Student: The target is uL22, a protein of the large ribosomal subunit, from Elusimicrobiota. Its sequence is: MEAKATAKFVRYTPRKVNQVLALIRNKKVEKTLEILSFLPKSTAVLVKKVLKSATANAGKFEDYSGLKVKEAWVGNGPILKRIRAGSKGRSMPIKKRTVHLTIIVTDASTYLRKK

The starting design is an 87-residue minibinder: DDLSDYTLDQLIIIMTFAFEGLYEELGESFGGEDARIEGQESAKGRAELLLRLYRRLRPAMRRAFSPRRWRRVVRLARRIEREAAQQ

Structure prediction before any mutation:
């Protein structure tokens, strides 16, 4: 059984997030929460939010001990444009890249470890 | 023991996040130090450079981190020191 969640964010560079994701792949959800305690609060909140959503989609949000992180990655999202509020004129367009964080959880008993 | 199944390479990465947190609170970039640590060829070399930086930053970390977070960082540093000695 697999369950997935994806969240969008605007200002975070994917390099830092990818380092976190490499640490949590193939780990039990309980271990993942321990690793997140070392992170800056902004990064930790984002990853915890997506992880919580994935476990809820698995229907086992109250029993983290039965779930592992199977996959986690960051992908590109759409480019956001900034629009000046309360004005019909435009100054210079501002491009903002978005990124998507995706986490897939699975049953711990069905996941194979290679280490 | 919440870190028992991590390799030395993984422990190093976790410790660099503690540094990132400190630098964020100071309003500075950790990128230069991170690159220098990453540039070491062996995990033992990365750990030795990282531990030297830790010793330099220890007073600032103790002031900036909560008591609980500080104790975890100290335990992590000791674990890295032990694992590096066993390489």
């Amino acid at each position: 059984m697999e369950a997935k969640a994806t969240a969008k964010f605007v200002r975070y560079t994917p390099r830092k997030v990818n380092q976190v994701l490499a640490l949590i792949r193939n780990k039990k959800v309980e271990k993942t929460l321990e690793i997140l305690s070392f992170l800056p609060k902004s990064t930790a909140v984002l990853v915890k939010k997506v992880l919580k959503s994935a476990t809820a989609n698995a229907g086992k949000f109250e029993d983290y001990s039965g779930l592992k992180v199977k996959e986690a990655w960051v992908g590109n999202g759409p480019i956001l444009k900034r629009i000046r509020a309360g004005s019909k004129g435009r100054s210079m367009p501002i491009k903002k890249r978005t990124v998507h964080l995706t986490i897939i959880v699975t049953d711990a008993s069905t996941y194979l470890r290679k280490k | 023991d919440d870190l028992s199944d991590y390799t030395l390479d993984q422990l190093i990465i976790i410790m660099t996040f503690a540094f990132e947190g400190l630098y964020e609170e100071l309003g500075e970039s950790f990128g230069g130090e991170d690159a220098r640590i990453e540039g070491q060829e062996s995990a033992k070399g990365r750990a030795e450079l990282l531990l030297r930086l830790y010793r330099r930053l220890r007073p600032a970390m103790r002031r900036a981190f909560s008591p609980r977070r500080w104790r975890r960082v100290v335990r992590l540093a000791r674990r890295i020191e032990r694992e590096a000695a066993q390489q």

Where does it sit?

Tutor: All structures and binding effects here are computed, not measured. The site is a hydrophobic patch, including target Val20, Leu23, Phe38, Leu39 and Pro40, bordered by mostly positive charges. The binder's first helix covers it with Ile14 and Phe17, while its fourth rests Arg72 and Leu76 against target Phe38.

Student: Is the Arg69Lys/Val73Arg variant predicted to bind less well than the starting design?

Tutor: Yes, less well. Both original residues, in the fourth helix, graze target Phe38, and the variant cannot be placed reliably. A long, charged arginine may suit that aromatic surface less than valine does, but the edits are not separated. The starting design remains the current lead.

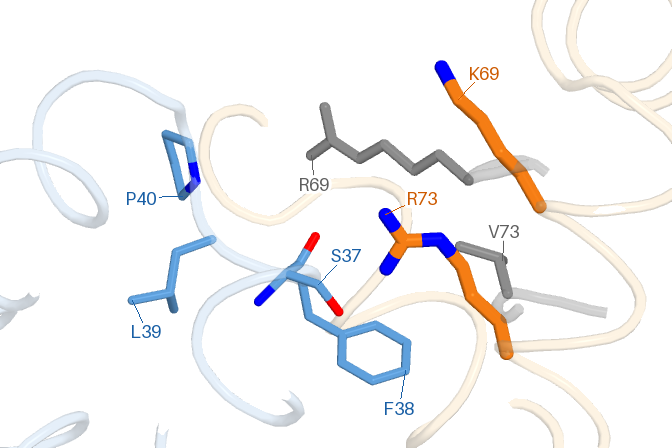
Arg69Lys/Val73Arg laid onto the earlier pose near target Ser37 to Pro40, with old side chains gray, new ones orange and target residues blue. These views use one predicted model apiece and draw its polar contacts as dashes; the description keeps to bonds found in a majority of the models.

Student: Would you expect Phe17Tyr/Ala18Val/Arg69Glu to help the binder engage the target?

Tutor: No, it should hinder engagement. Binder Phe17 lies against target Val20 and Leu39, with binder Ala18 brushing target Phe38. The edits bring a hydroxyl, extra bulk and a reversed charge to this area, and no convincing pose emerges. Any of them could be responsible, and none is kept.

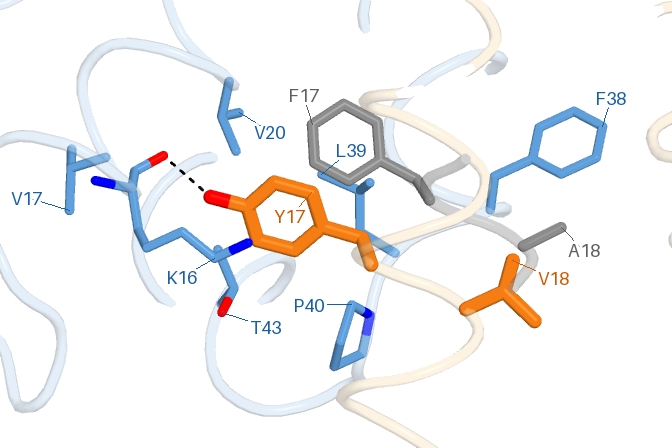
Phe17Tyr and Ala18Val near target Val20, Phe38 and Leu39.

Student: How would binding shift if the binder took on Tyr6Phe?

Tutor: It is predicted not to shift. In the binder's opening loop, tyrosine leans on target Lys27, whereas phenylalanine, lacking the hydroxyl, meets target Ile35. One contact seems to substitute for the other, and Tyr6 stays.

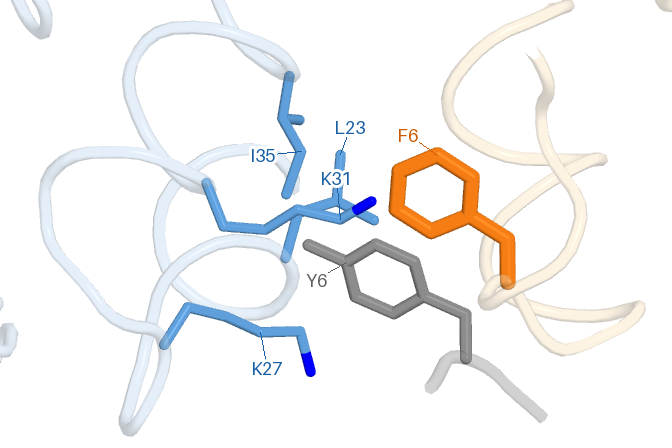
Tyr6Phe among target Leu23, Lys27, Lys31 and Ile35.

Student: Is Asp2Lys predicted to bind less well than the current lead?

Tutor: No, about as well. Binder Asp2 makes a backbone hydrogen bond to target Lys31 but sits against the like charge of target Glu34. Lysine keeps the bond and gives up the glutamate contact, while binder Tyr6 gains packing on target Lys31. Removing the repulsion is apparently not enough, so the edit is dropped.

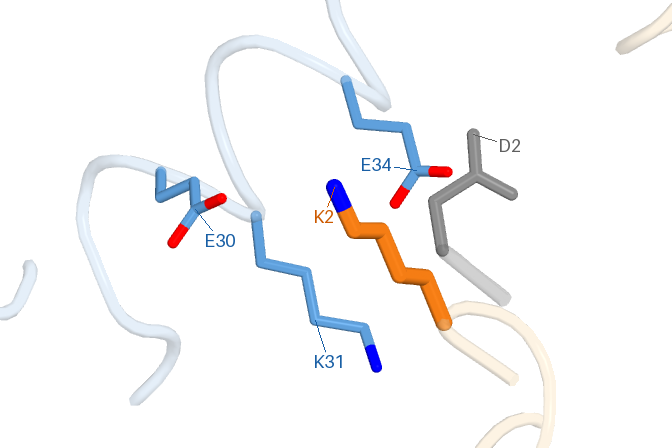
Asp2Lys beside target Glu30, Lys31 and Glu34.

Student: Would you expect Asp2Val to help engagement?

Tutor: Yes, it should help. Valine gives up the hydrogen bond and nestles against target Lys31, Glu34 and Ile35. Since lysine also removes the negative charge, nonpolar packing is the likelier source of the gain. Elsewhere, binder Arg69 gains a hydrogen bond to the backbone of target Leu39, and binder Asp34 loses its salt bridge to target Arg15. This becomes the current lead.

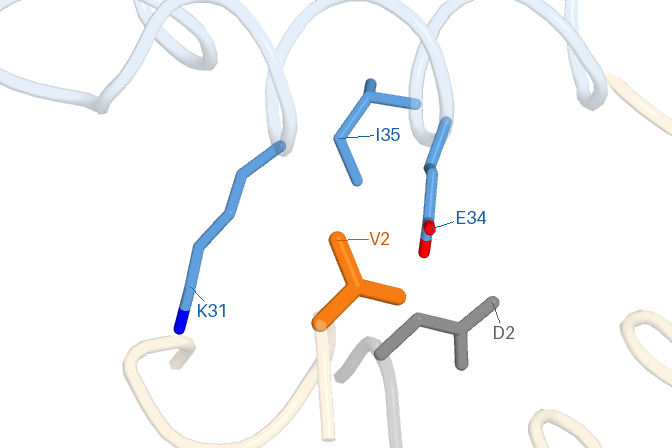
Asp2Val beside target Lys31, Glu34 and Ile35.

Student: How would binding shift with Phe30Pro/Asp34Glu?

Tutor: It is predicted to strengthen, and both edits carry forward. Binder position 30, in a loop, has no lasting target contact either way. Binder Asp34, in the second helix, pairs with target Lys16 in the current lead, whereas glutamate finds no stable partner. Binder Glu38 also loses a salt bridge to target Arg15. The contacts do not explain this gain.

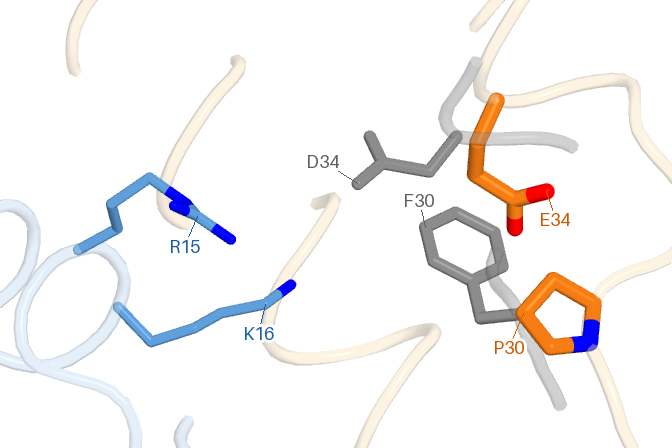
Phe30Pro/Asp34Glu with target Arg15 and Lys16.

Student: Is Glu20Arg/Leu76Tyr expected to bind less well than the current lead?

Tutor: Yes, far less well. Binder Glu20 forms a salt bridge with target Lys16, and binder Leu76 lies against target Phe38. The variant has no trustworthy pose and is set aside. Arginine could repel the lysine and tyrosine could crowd the phenylalanine, though neither effect is isolated.

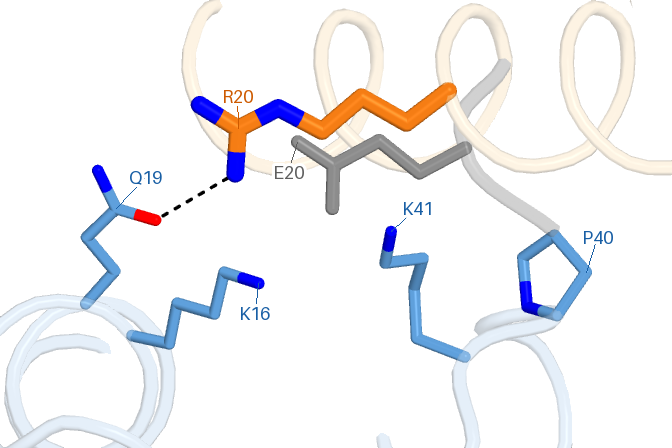
Glu20Arg near target Lys16, Gln19, Pro40 and Lys41.

Student: Would you expect Phe17Tyr/Glu24Asp to help?

Tutor: No, it should hinder engagement severely. Tyrosine keeps much of phenylalanine's packing and adds hydrogen bonds to target Gln19 and the backbone of target Lys16. But binder Glu24 bonds to target Ser42 and the backbone of target Lys41, while aspartate, one carbon shorter, only grazes target Pro40. Lost reach is a plausible cause, although both variants containing Tyr17 fare poorly. Neither edit stays.

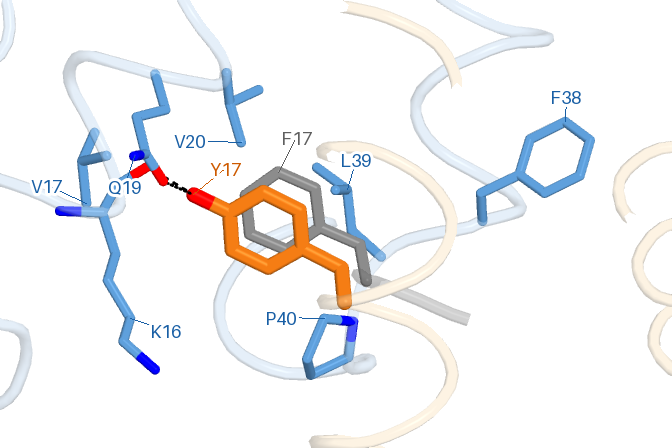
Phe17Tyr among target Lys16, Gln19, Val20, Leu39 and Pro40.

Student: How would binding shift with Asp5Glu?

Tutor: The prediction is essentially unchanged. Binder Asp5 already forms a salt bridge with target Lys31. The longer glutamate keeps it and adds one with target Lys27, while binder Phe17 slips off target Pro40. Exposed salt bridges often add little, because water competes for the charges. The current lead stands.

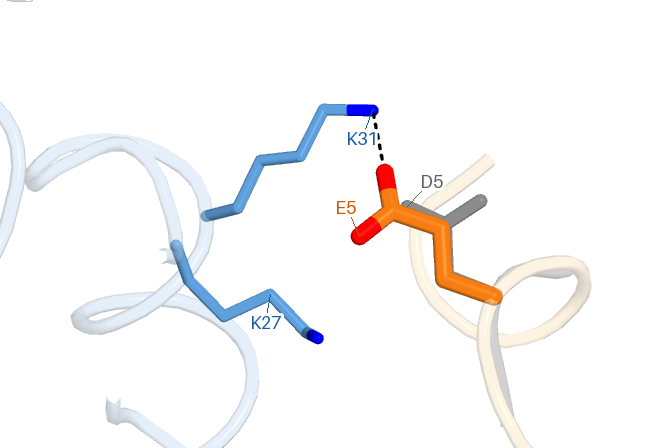
Asp5Glu with target Lys27 and Lys31.

Student: Is Asp5Glu/Gly21Ala predicted to bind less well than the current lead?

Tutor: No, it is predicted to bind better. In the first helix, glycine hardly reaches target Pro40, but alanine's methyl group settles against it. Binder Glu5 rests on target Lys27 in place of the bridge to target Lys31. Binder Glu38 regains target Arg15, and binder Phe17 leaves target Pro40. Because Asp5Glu alone is neutral, alanine probably drives the gain, through packing or a steadier helix. Both edits are kept.

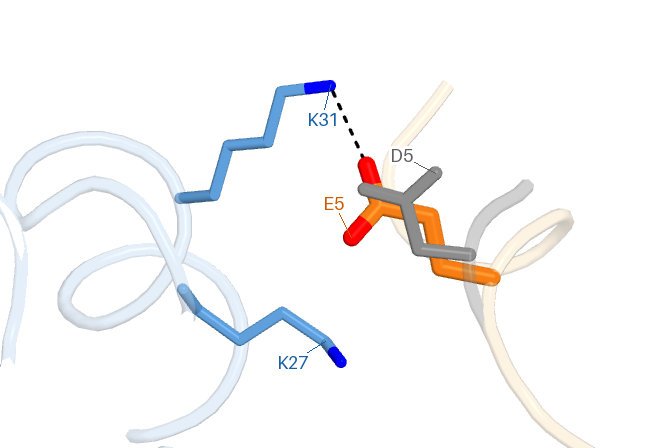
The Asp5Glu edit of this pair, beside target Lys27 and Lys31.

Student: Would you expect Leu3Val/Ala21Phe to aid engagement?

Tutor: No, it should hinder it greatly. Binder Leu3 only skims target Ile35, whereas binder Ala21 sits directly against target Pro40. The variant finds no dependable pose and is discarded. A phenyl ring may not fit where a methyl does, though the loop edit could contribute.

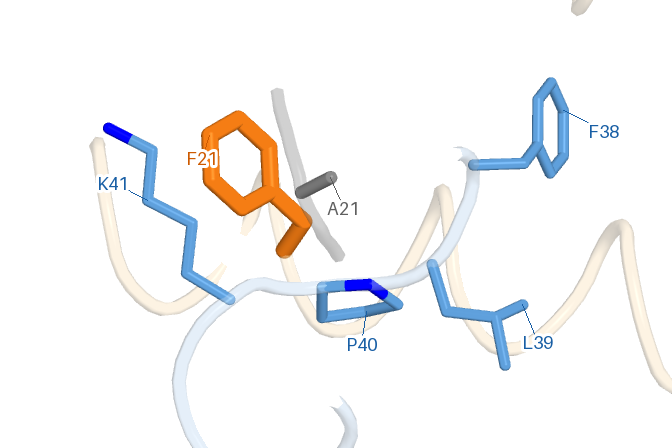
Ala21Phe near target Phe38, Leu39, Pro40 and Lys41.

Student: How would binding shift if the binder took on Ala18Val/Glu20Gln?

Tutor: It is expected to weaken sharply. Valine presses on target Pro40, where alanine merely brushes target Phe38. Glutamine trades the salt bridge with target Lys16 for a hydrogen bond to target Lys41. Binder Ile14 gains packing, but binder Glu24 loses its hold on target Pro40 and the Lys41 backbone. The lost charge or the added bulk may unsettle the helix, and neither edit is kept.

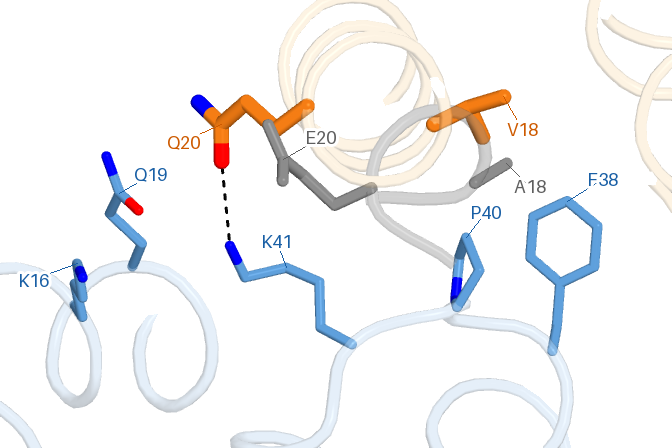
Ala18Val/Glu20Gln near target Lys16, Phe38, Pro40 and Lys41.

Student: Is Gln10Glu/Gln40Leu/Pro59Gly modelled to bind less well than the current lead?

Tutor: No, modelled binding improves, and this becomes the current lead. Binder residue 10 lies on target Leu23 before and after, while binder positions 40 and 59 make no lasting target contact. Binder Phe17 recovers target Pro40, and binder Ala18 gains a backbone-to-backbone hydrogen bond with target Phe38. The first helix may sit more snugly, and glutamate may suit the positive surroundings, but no single edit can be credited.

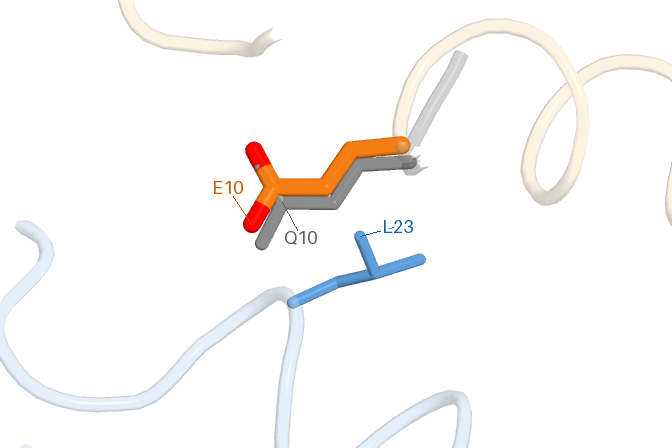
Gln10Glu beside target Leu23.

Student: Would you expect Gly45Glu/Tyr54Phe to help?

Tutor: No, it should hinder engagement badly. Neither third-helix position holds onto the target, before or after. Yet binder Ala18 loses its backbone bond, and binder Glu5 and Phe17 part from target Lys27 and Pro40, respectively. The effect seems indirect, perhaps through the binder's fold. The current lead stays.

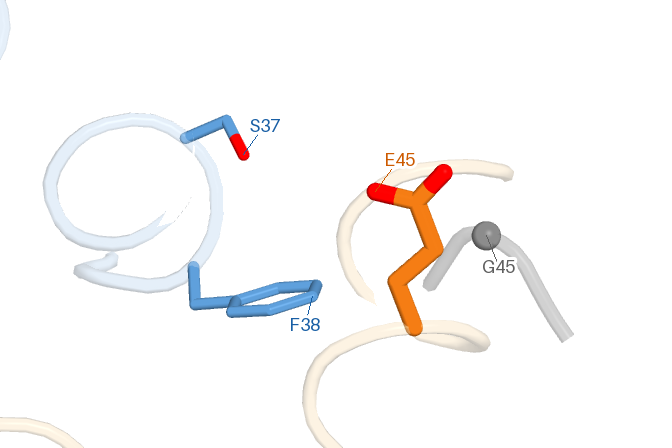
Gly45Glu, with the old binder laid onto the new pose and target Ser37 and Phe38 drawn.

Student: How would binding shift with Ala47Gly/Tyr54Phe?

Tutor: It is predicted to weaken greatly, so this pair is dropped. Again, neither old nor new residues engage the target. Binder Ala18 loses its bond, binder Glu24 releases the backbone of target Ser42, and binder Arg72 loses packing on target Ser37. Glycine can loosen a helix, but Tyr54Phe, shared with the previous variant, is also a suspect.

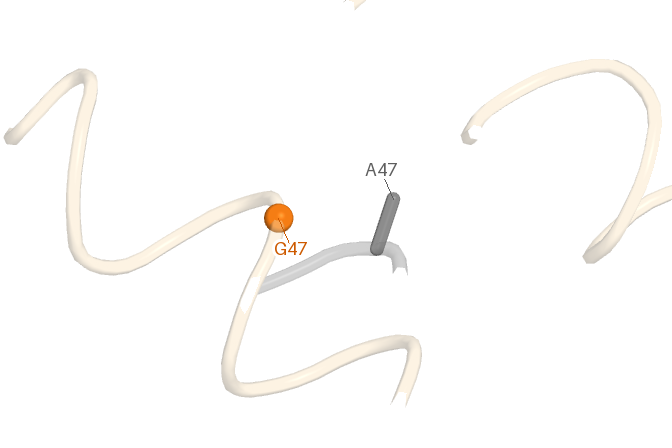
Ala47Gly, with no target residue near enough to draw.

Student: Is Glu38Gln/Gly45Glu predicted to bind less well than the current lead?

Tutor: Yes, far less well. Neither binder position has a persistent target contact in either design, yet the backbone bonds to target Phe38 and Ser42 disappear, along with binder Glu5's packing on target Lys27. Gly45Glu recurs here, suggesting the fold may lack room for glutamate, though it is never tested alone. Neither edit is kept.

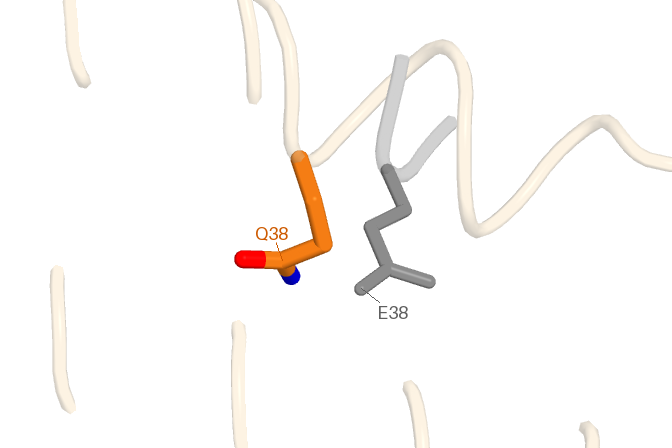
Glu38Gln, with no target residue close enough to show.

Student: Which design comes out best overall?

Tutor: The one carrying Asp2Val/Asp5Glu/Gln10Glu/Gly21Ala/Phe30Pro/Asp34Glu/Gln40Leu/Pro59Gly. It is predicted to bind far better than the start, with a confidently modelled interface. Its sequence is: DVLSEYTLDELIIIMTFAFEALYEELGESPGGEEARIEGLESAKGRAELLLRLYRRLRGAMRRAFSPRRWRRVVRLARRIEREAAQQ

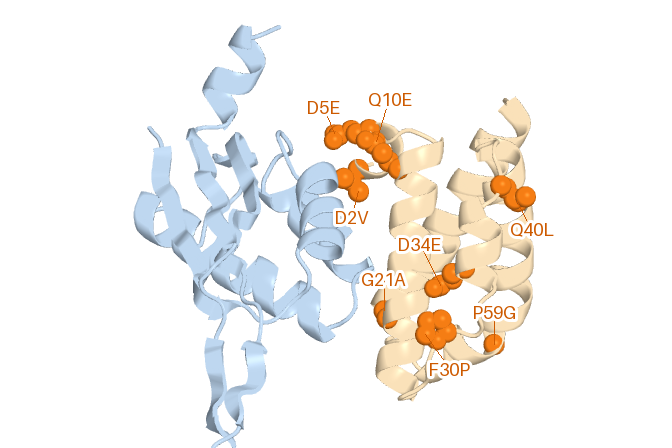
The final complex, with the target pale blue, the binder pale orange and side chains that differ from the start as orange spheres.

Student: What does this target want from a binder?

Tutor: The predictions favor close nonpolar cover of the central patch. Binder Ile14 and Phe17 together span target Val20, Leu23, Phe38 and Leu39, while binder Leu3, Arg72, Val73 and Leu76 surround target Phe38. The best-supported gains are valine at binder position 2, reaching target Ile35, and a small alanine at binder position 21, against target Pro40.

Around the rim, they favor acidic side chains with enough reach. Binder Glu5, Glu20 and Glu25 pair with target Lys31, Lys16 and Lys41, respectively, and binder Glu24 bonds to target Ser42 and the neighboring backbone. Binder Arg69 and Arg72 add hydrogen bonds at target Ser37.

What to avoid is less certain, since it comes from combined edits. In the binder, the predictions lean against more bulk at 18 or 21, tyrosine at 17 or 76, charge at 73, replacing Arg69, removing the negative charge at 20, and shortening Glu24. They also favor leaving Gly45, Ala47 and Tyr54 alone, as these may support the interface from within the fold.